# Recognition of GrlR by a helical minibinder

The starting design was a 68-residue minibinder directed at the negative regulator GrlR from Pseudomonas. All structures and binding effects described here were computed, not measured.

Target sequence: MKDGLYAVNFKSSSQDFGSGVLSVKNGSVNGGDHGYFYQGQIVKNESKLSGTIQIKQWNRSVPSVFGPIPQFDLPLAGQFEGDNFELQGSIAGQTIKIVGRYLAELV

Starting binder: SVFNLSKEEVKAEMRRAMRELGFSEEEIEETLRRVQKVNWNDPQQRFYAILGLLVLKQMAEEKRRRQQ

Modelled complex:
């Protein structure tokens, strides 16, 4: 997974839930969408990816639904191929996918 | 699939999980008021509400595991 700016999309097996933007630099990831931002580390071993992101609300106009849990850690595993990546996480037996598409070099 | 639940179904499951985790009724009702304000026709707002439910369910599962 090369350093750069990516469009990311959150999915389940049956639904597309929307998009955000993610920067990647030396495994450090930082990004966000309209209501939440994400930070974490994603490490590469050959074409395989693994790591963890934290998800936190920034936009108080969007209802916070994490209750007394102000942040959430999401373990992720997946792979990259060319300019694209796919990551998956499991929460309470449910799978969430995050697909990424390269946009540009970082400045 | 949990991602097909209605707002009312999500609220009911959140209440159950939060009670199991030992949250006060005041904390539960505040959380449900926040979920009530979610625009369920907005896929991204719905996604984060359901994600919040899944986090609570995972915490409840971990609590049960430690007590067995």
């Amino acid at each position: 997974m090369k350093d750069g700016l990516y469009a990311v999309n959150f999915k389940s097996s049956s639904q597309d839930f929307g998009s955000g933007v993610l920067s990647v630099k030396n495994g450090s990831v930082n990004g966000g969408d309209h209501g939440y931002f994400y930070q974490g580390q994603i490490v590469k071993n050959e074409s395989k990816l693994s790591g963890t992101i934290q998800i936190k609300q920034w936009n108080r106009s969007v209802p916070s639904v994490f209750g007394p849990i102000p942040q959430f850690d999401l373990p992720l595993a997946g792979q990259f191929e060319g300019d694209n990546f796919e990551l998956q996480g499991s929460i309470a037996g449910q799978t969430i996918k995050i697909v990424g598409r390269y946009l540009a070099e970082l400045v | 699939s949990v991602f097909n639940l209605s707002k009312e179904e999500v609220k009911a499951e959140m209440r159950r999980a939060m009670r199991e985790l030992g949250f006060s009724e005041e904390e539960i009702e505040e959380t449900l008021r926040r979920v009530q304000k979610v625009n369920w026709n907005d896929p991204q707002q719905r996604f984060y509400a359901i994600l919040g439910l899944l986090v609570l369910k995972q915490m409840a599962e971990e609590k049960r595991r430690r007590q067995q």

The binder laid its third helix across the target's strands and loops. From this helix, Gln44 and Tyr48 hydrogen-bonded to the target's Asp33, while Phe47, Leu51, Leu54 and Val55 met a largely hydrophobic surface that included the target's Phe10, Phe17, Phe66, Phe72 and Ile91. The binder's N-terminal loop lay near the target's Gln15, and its second helix flanked the target loop running from Pro63 to Ile69.

Each round made one replacement in the reference, the best binder up to that point.

## Round 1: p.Tyr48Gln

The complex bearing p.Tyr48Gln was predicted to be far looser than with the reference, which was retained. Tyrosine had hydrogen-bonded to the target's Asp33 and rested against both Asp33 and Tyr36. Glutamine kept only the Tyr36 contact, and the binder's Gln44 also lost its packing with Asp33. A smaller, flexible amide apparently could not substitute for a ring that both filled space and positioned a hydroxyl.

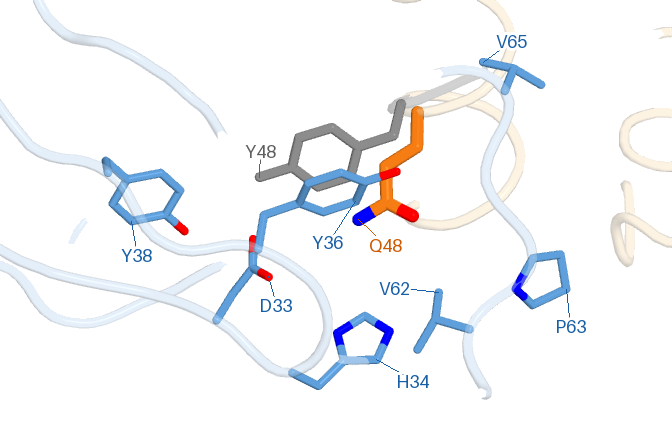
Binder p.Tyr48Gln near Asp33 and Tyr36, with the old side chain gray, the new one orange and target residues blue. Dashes in these pictures mark polar contacts in a single prediction; the text counts only contacts that most of the models share.

## Round 2: p.Leu56Tyr

With p.Leu56Tyr included, the binder was expected to track the reference closely. Leucine had touched the target's Ile69. Tyrosine added packing with Phe66 and a hydrogen bond to its backbone, and the binder's Thr31 met the target's Gly67. These additions brought no clear predicted benefit, and the replacement was not adopted in this round.

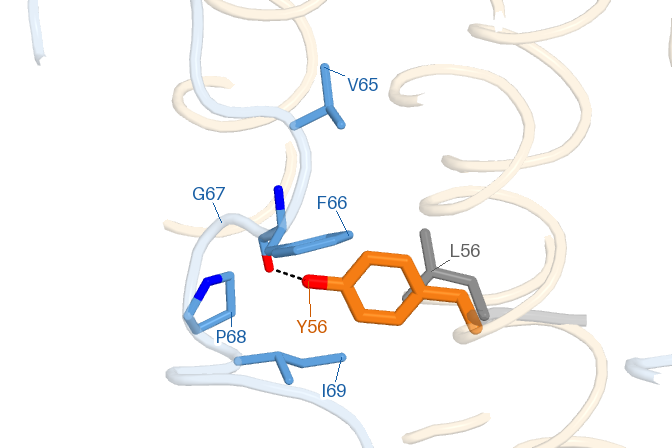
Binder p.Leu56Tyr beside the target's Phe66, Gly67 and Ile69.

## Round 3: p.Gln45Asn

Once p.Gln45Asn was in the sequence, predicted affinity was essentially unchanged, so the reference stood. Glutamine had only grazed the target's Val62 and Pro63, and the shorter asparagine was similarly marginal, near His34 and Val62. The binder's Gln44 and Gln58 lost packing with the target's Asp33 and Ala92, respectively, at no evident cost.

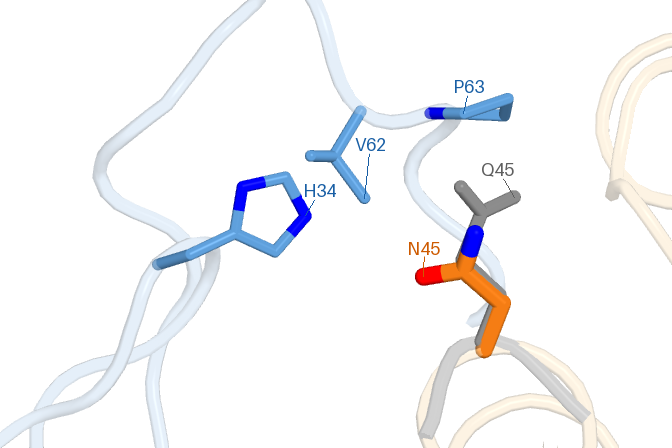
Binder p.Gln45Asn with the target's His34, Val62 and Pro63.

## Round 4: p.Leu54Arg

The modelled complex with p.Leu54Arg was much looser, and the replacement was discarded. Leucine had lain against the target's Ile91 and Gln94. Arginine kept Ile91 and gained Ala92, including a hydrogen bond to its backbone, but gave up Gln94. The binder's Gln58 lost its packing with Ile91 and Ala92, and its Phe3 lost a backbone hydrogen bond to the target's Gln15. A long, charged side chain probably suited this nonpolar spot poorly and disturbed its neighbours.

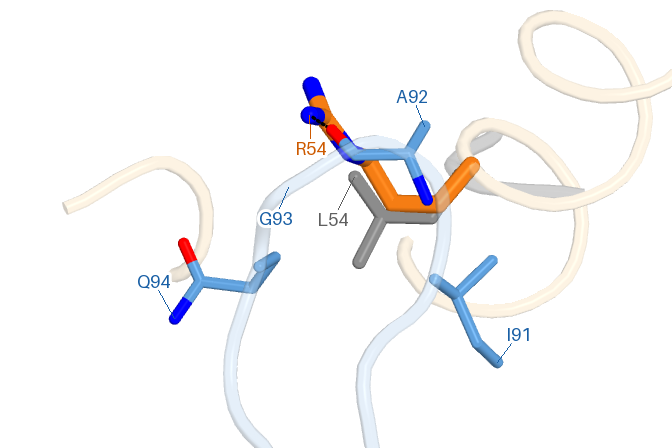
Binder p.Leu54Arg beside the target's Ile91, Ala92 and Gln94.

## Round 5: p.Ala49Leu

A binder carrying p.Ala49Leu was predicted to underperform the reference and was set aside. Leucine made firm contact with the target's Val65, which alanine had merely brushed. However, the binder's Arg34 came away from the target's Ser64, and its Leu51 from Phe66. The added bulk may have kept this target loop from settling against the binder.

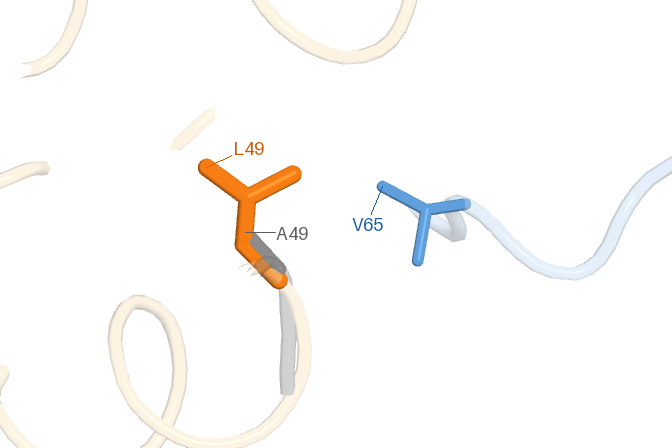
Binder p.Ala49Leu next to the target's Val65.

## Round 6: p.Glu61Asp

Computed affinity stayed about the same after p.Glu61Asp, and glutamate was kept. It had been only just within reach of the target's Ala92, and the shorter aspartate made no persistent target contact. There was evidently little to lose at this edge of the interface.

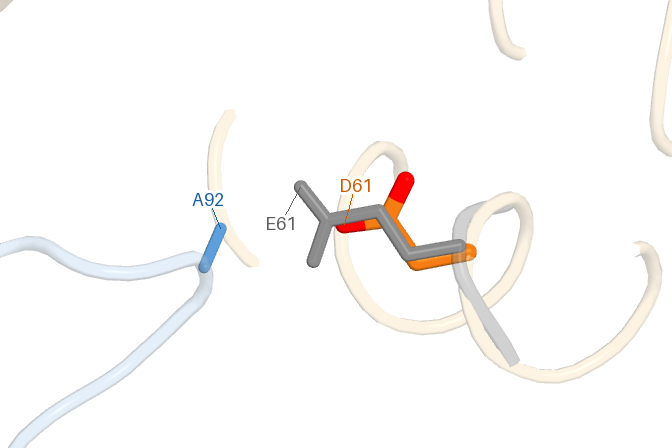
Binder p.Glu61Asp near the target's Ala92.

## Round 7: p.Phe3Ala

The complex bearing p.Phe3Ala was predicted to be looser, so phenylalanine remained. Its ring had nestled against the target's Ser12, Phe17 and Ile96, while its backbone hydrogen-bonded to Gln15. Alanine left only faint contact with Gln15 and Phe17, and the binder's Arg46 also lost its hydrogen bond to Gln15. The ring probably anchored the N-terminal loop and thereby supported the nearby polar interactions.

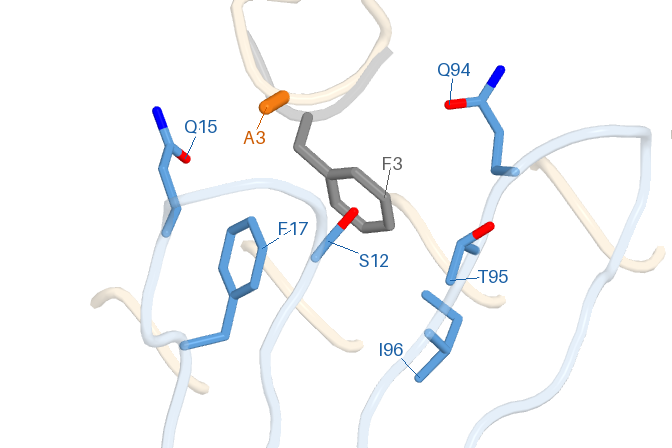
Binder p.Phe3Ala among the target's Ser12, Gln15, Phe17 and Ile96.

## Round 8: p.Ala49Gly

With p.Ala49Gly, the binder was expected to match the reference, which stayed in place. Glycine, like alanine, only skimmed the target's Val65. Taken with the leucine result, this suggested that position 49 needed to stay small, although its methyl group was dispensable.

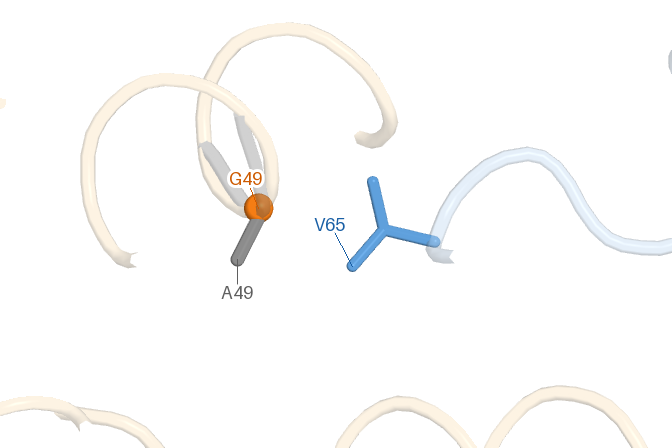
Binder p.Ala49Gly next to the target's Val65.

## Round 9: p.Lys37Leu

Introducing p.Lys37Leu left predicted affinity about level, and it was not carried forward. Both side chains rested on the target's Pro63. Lysine's methylene groups and leucine's branched hydrocarbon can each cover a proline ring, so the charge seemed unimportant.

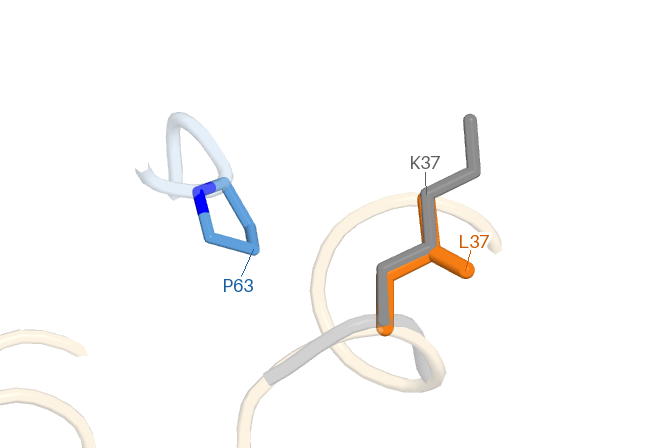
Binder p.Lys37Leu against the target's Pro63.

## Round 10: p.Met14Phe

The modelled complex with p.Met14Phe was about as tight as before, and methionine was retained. From the binder's first helix, neither side chain did more than graze the target's Val65. The aromatic ring was accommodated but found no new target surface.

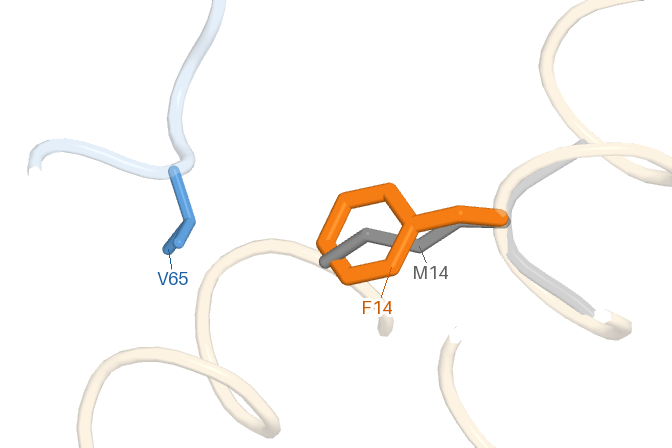
Binder p.Met14Phe near the target's Val65.

## Round 11: p.Tyr48Asn

The binder with p.Tyr48Asn was predicted to fall short of the reference and was dropped. Like glutamine, asparagine held the target's Tyr36 but lost Asp33. The binder's Gln44 also lost its hydrogen bond to Asp33, and its Arg34 and Lys37 left the target's Ser64 and Pro63. Both amides thus pointed to a need for tyrosine's reach and bulk, though the contacts did not explain why asparagine cost less.

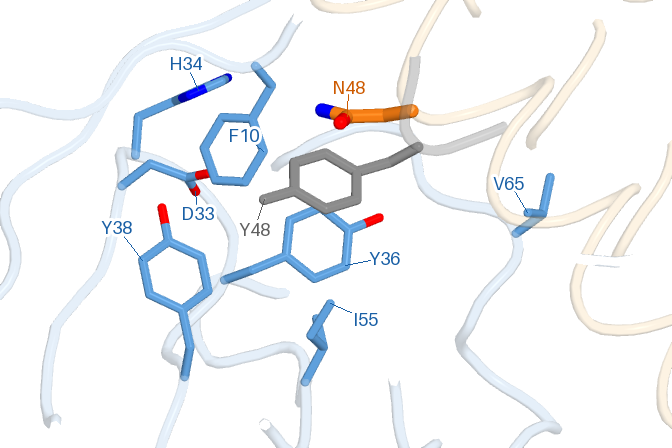
Binder p.Tyr48Asn with the target's Asp33, Tyr36 and their neighbours.

## Round 12: p.Leu54Asn

Once p.Leu54Asn was present, predicted affinity was lower, and leucine stayed. Asparagine preserved the contacts with the target's Ile91 and Gln94 and added Ala92, from which the binder's Gln58 withdrew. Proximity alone was apparently insufficient: shielding a polar group from water carries a cost, and both polar replacements here fared worse than leucine.

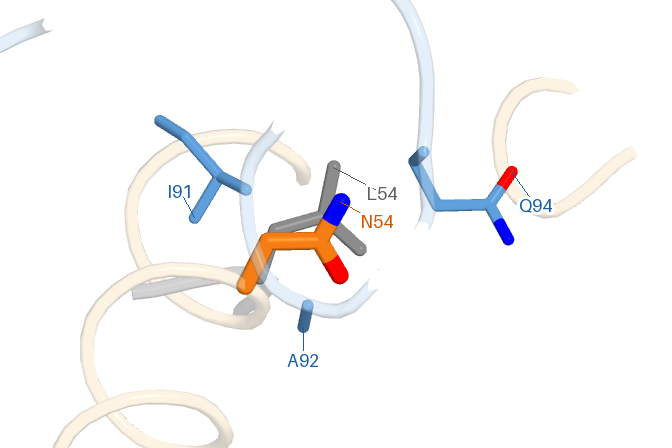
Binder p.Leu54Asn beside the target's Ile91, Ala92 and Gln94.

## Round 13: p.Gln45Glu

The complex bearing p.Gln45Glu was computed to be little different, leaving the reference unchanged. Glutamine had brushed the target's Val62 and Pro63, and glutamate brushed only Pro63. The binder's Gln44 again lost packing with the target's Asp33. Position 45 appeared peripheral enough to tolerate a negative charge.

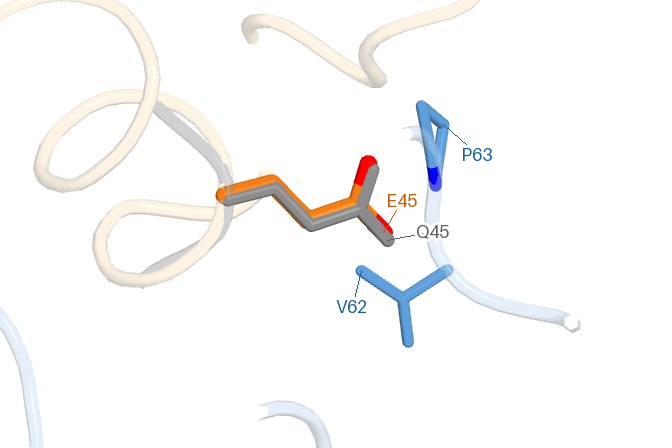
Binder p.Gln45Glu near the target's Val62 and Pro63.

## Round 14: p.Arg34Asn

With p.Arg34Asn included, the binder was predicted to outbind the reference, and it became the new reference. Arginine had simply leaned on the target's Ser64, whereas asparagine also hydrogen-bonded to that residue's backbone. The binder's Thr31 gained contact with the target's Gly67, although Gln44's packing with the target's Asp33 lapsed. A short amide, with less flexibility to lose, plausibly let the second helix sit more snugly against the loop.

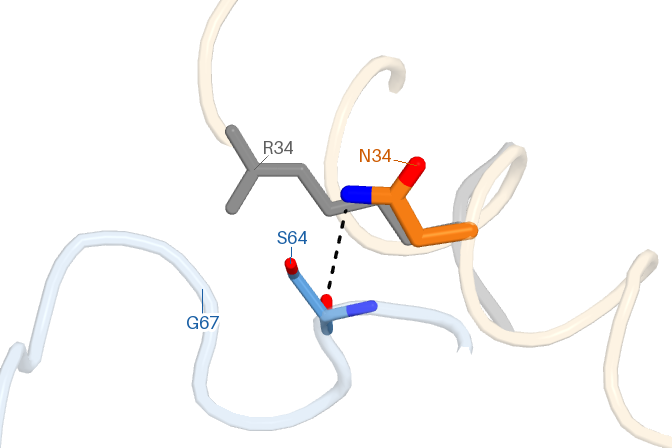
Binder p.Arg34Asn beside the target's Ser64 and Gly67.

## Round 15: p.Gly52Ala

Adding p.Gly52Ala raised predicted affinity, and the reference now carried both Asn34 and Ala52. Glycine had scarcely reached the target's Val65 and Phe66, while alanine's methyl group fitted against both. This apparently outweighed the contacts lost between the binder's Gln44 and Ala49 and the target's Gly18 and Val65, respectively. Alanine also favors helix formation more than glycine, which may have helped.

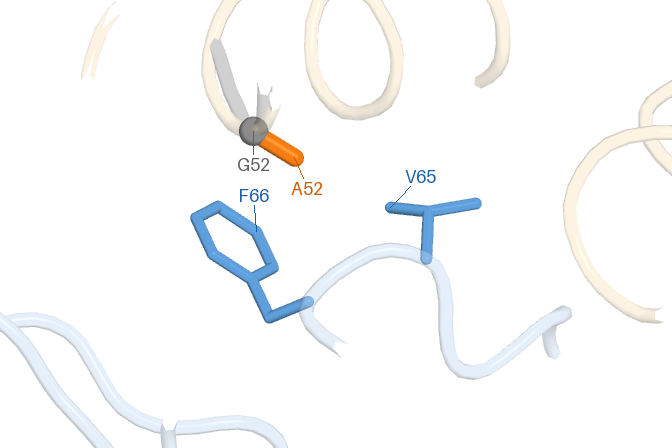
Binder p.Gly52Ala against the target's Val65 and Phe66.

## Round 16: p.Glu61Ile

The modelled complex with p.Glu61Ile was about as tight as with the reference, so the replacement was not kept. Isoleucine turned glutamate's glancing contact with the target's Ala92 into steady packing. As with aspartate, the outcome suggested that this edge position contributed little.

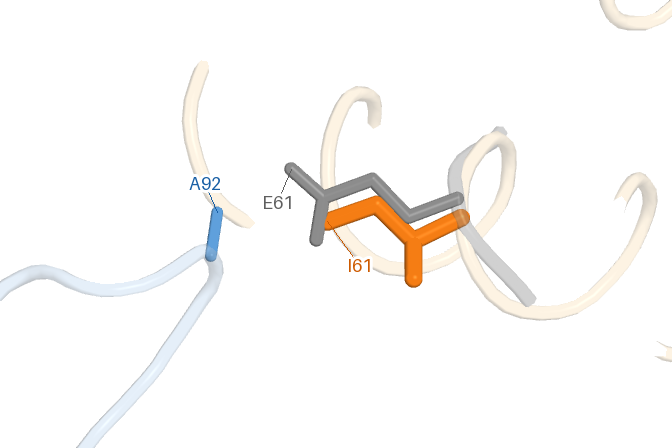
Binder p.Glu61Ile next to the target's Ala92.

## Round 17: p.Ala52Ser

A binder bearing p.Ala52Ser was expected to underperform the reference, and alanine was retained. Serine kept the contacts with the target's Val65 and Phe66 and added a hydrogen bond to the Val65 backbone. The binder's Gln44 packed against the target's Asp33 but lost its backbone-to-backbone hydrogen bond with Phe17. The new bond may not have repaid the cost of placing a hydroxyl among nonpolar side chains.

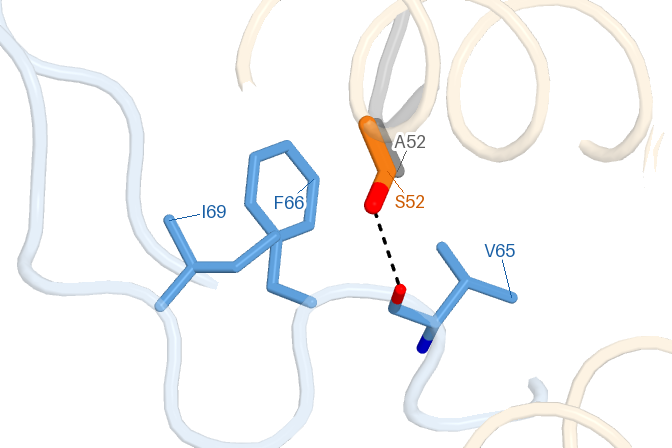
Binder p.Ala52Ser with the target's Val65, Phe66 and Ile69.

## Round 18: p.Leu56Tyr

Once p.Leu56Tyr was added to the reference containing Asn34 and Ala52, predicted affinity was higher, and the replacement was adopted. As in round 2, tyrosine kept leucine's contact with the target's Ile69, lay against Phe66 and hydrogen-bonded to its backbone. These contacts therefore did not explain the different outcome. Asn34 and Ala52 engaged the same target loop and may have steadied it, but their separate influence on tyrosine was not tested.

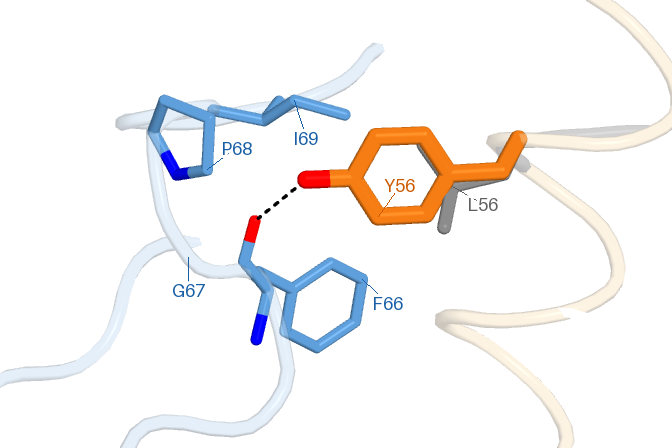
Binder p.Leu56Tyr beside the target loop from Phe66 to Ile69.

## The resulting design and what GrlR favored

The best design combined p.Arg34Asn, p.Gly52Ala and p.Leu56Tyr. Its interface was modelled with confidence, and it was predicted to bind far better than the starting design.

Final binder: SVFNLSKEEVKAEMRRAMRELGFSEEEIEETLRNVQKVNWNDPQQRFYAILALLVYKQMAEEKRRRQQ

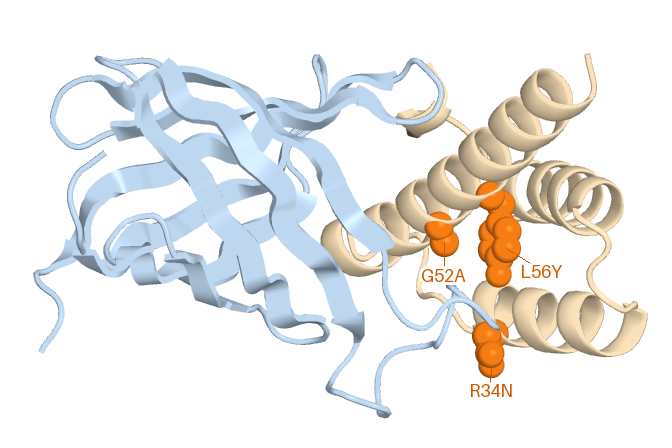
The final complex, with the target pale blue, the binder pale orange and the side chains that differ from the start as orange spheres.

The predictions favored keeping three binder anchors: aromatic Phe3 against the target's Phe17 and Ile96, Tyr48 reaching Asp33, and nonpolar Leu54 against Ile91. The binder's Gln44, Phe47, Leu51, Val55 and Gln58 also lined the interface but were never varied. Positions 14, 37, 45 and 61 tolerated the replacements tried, without gain.

All the predicted gains came along the target's Ser64 to Ile69 loop. It favored a short amide at binder position 34, a methyl group at 52 and, with those present, tyrosine at 56. Asn34 and Tyr56 both bonded to the loop's backbone, but an added hydrogen bond was no guarantee of improvement. The predictions argued against polar side chains at 52 and 54, bulk at 49, and shrinking the aromatic residues at 3 and 48.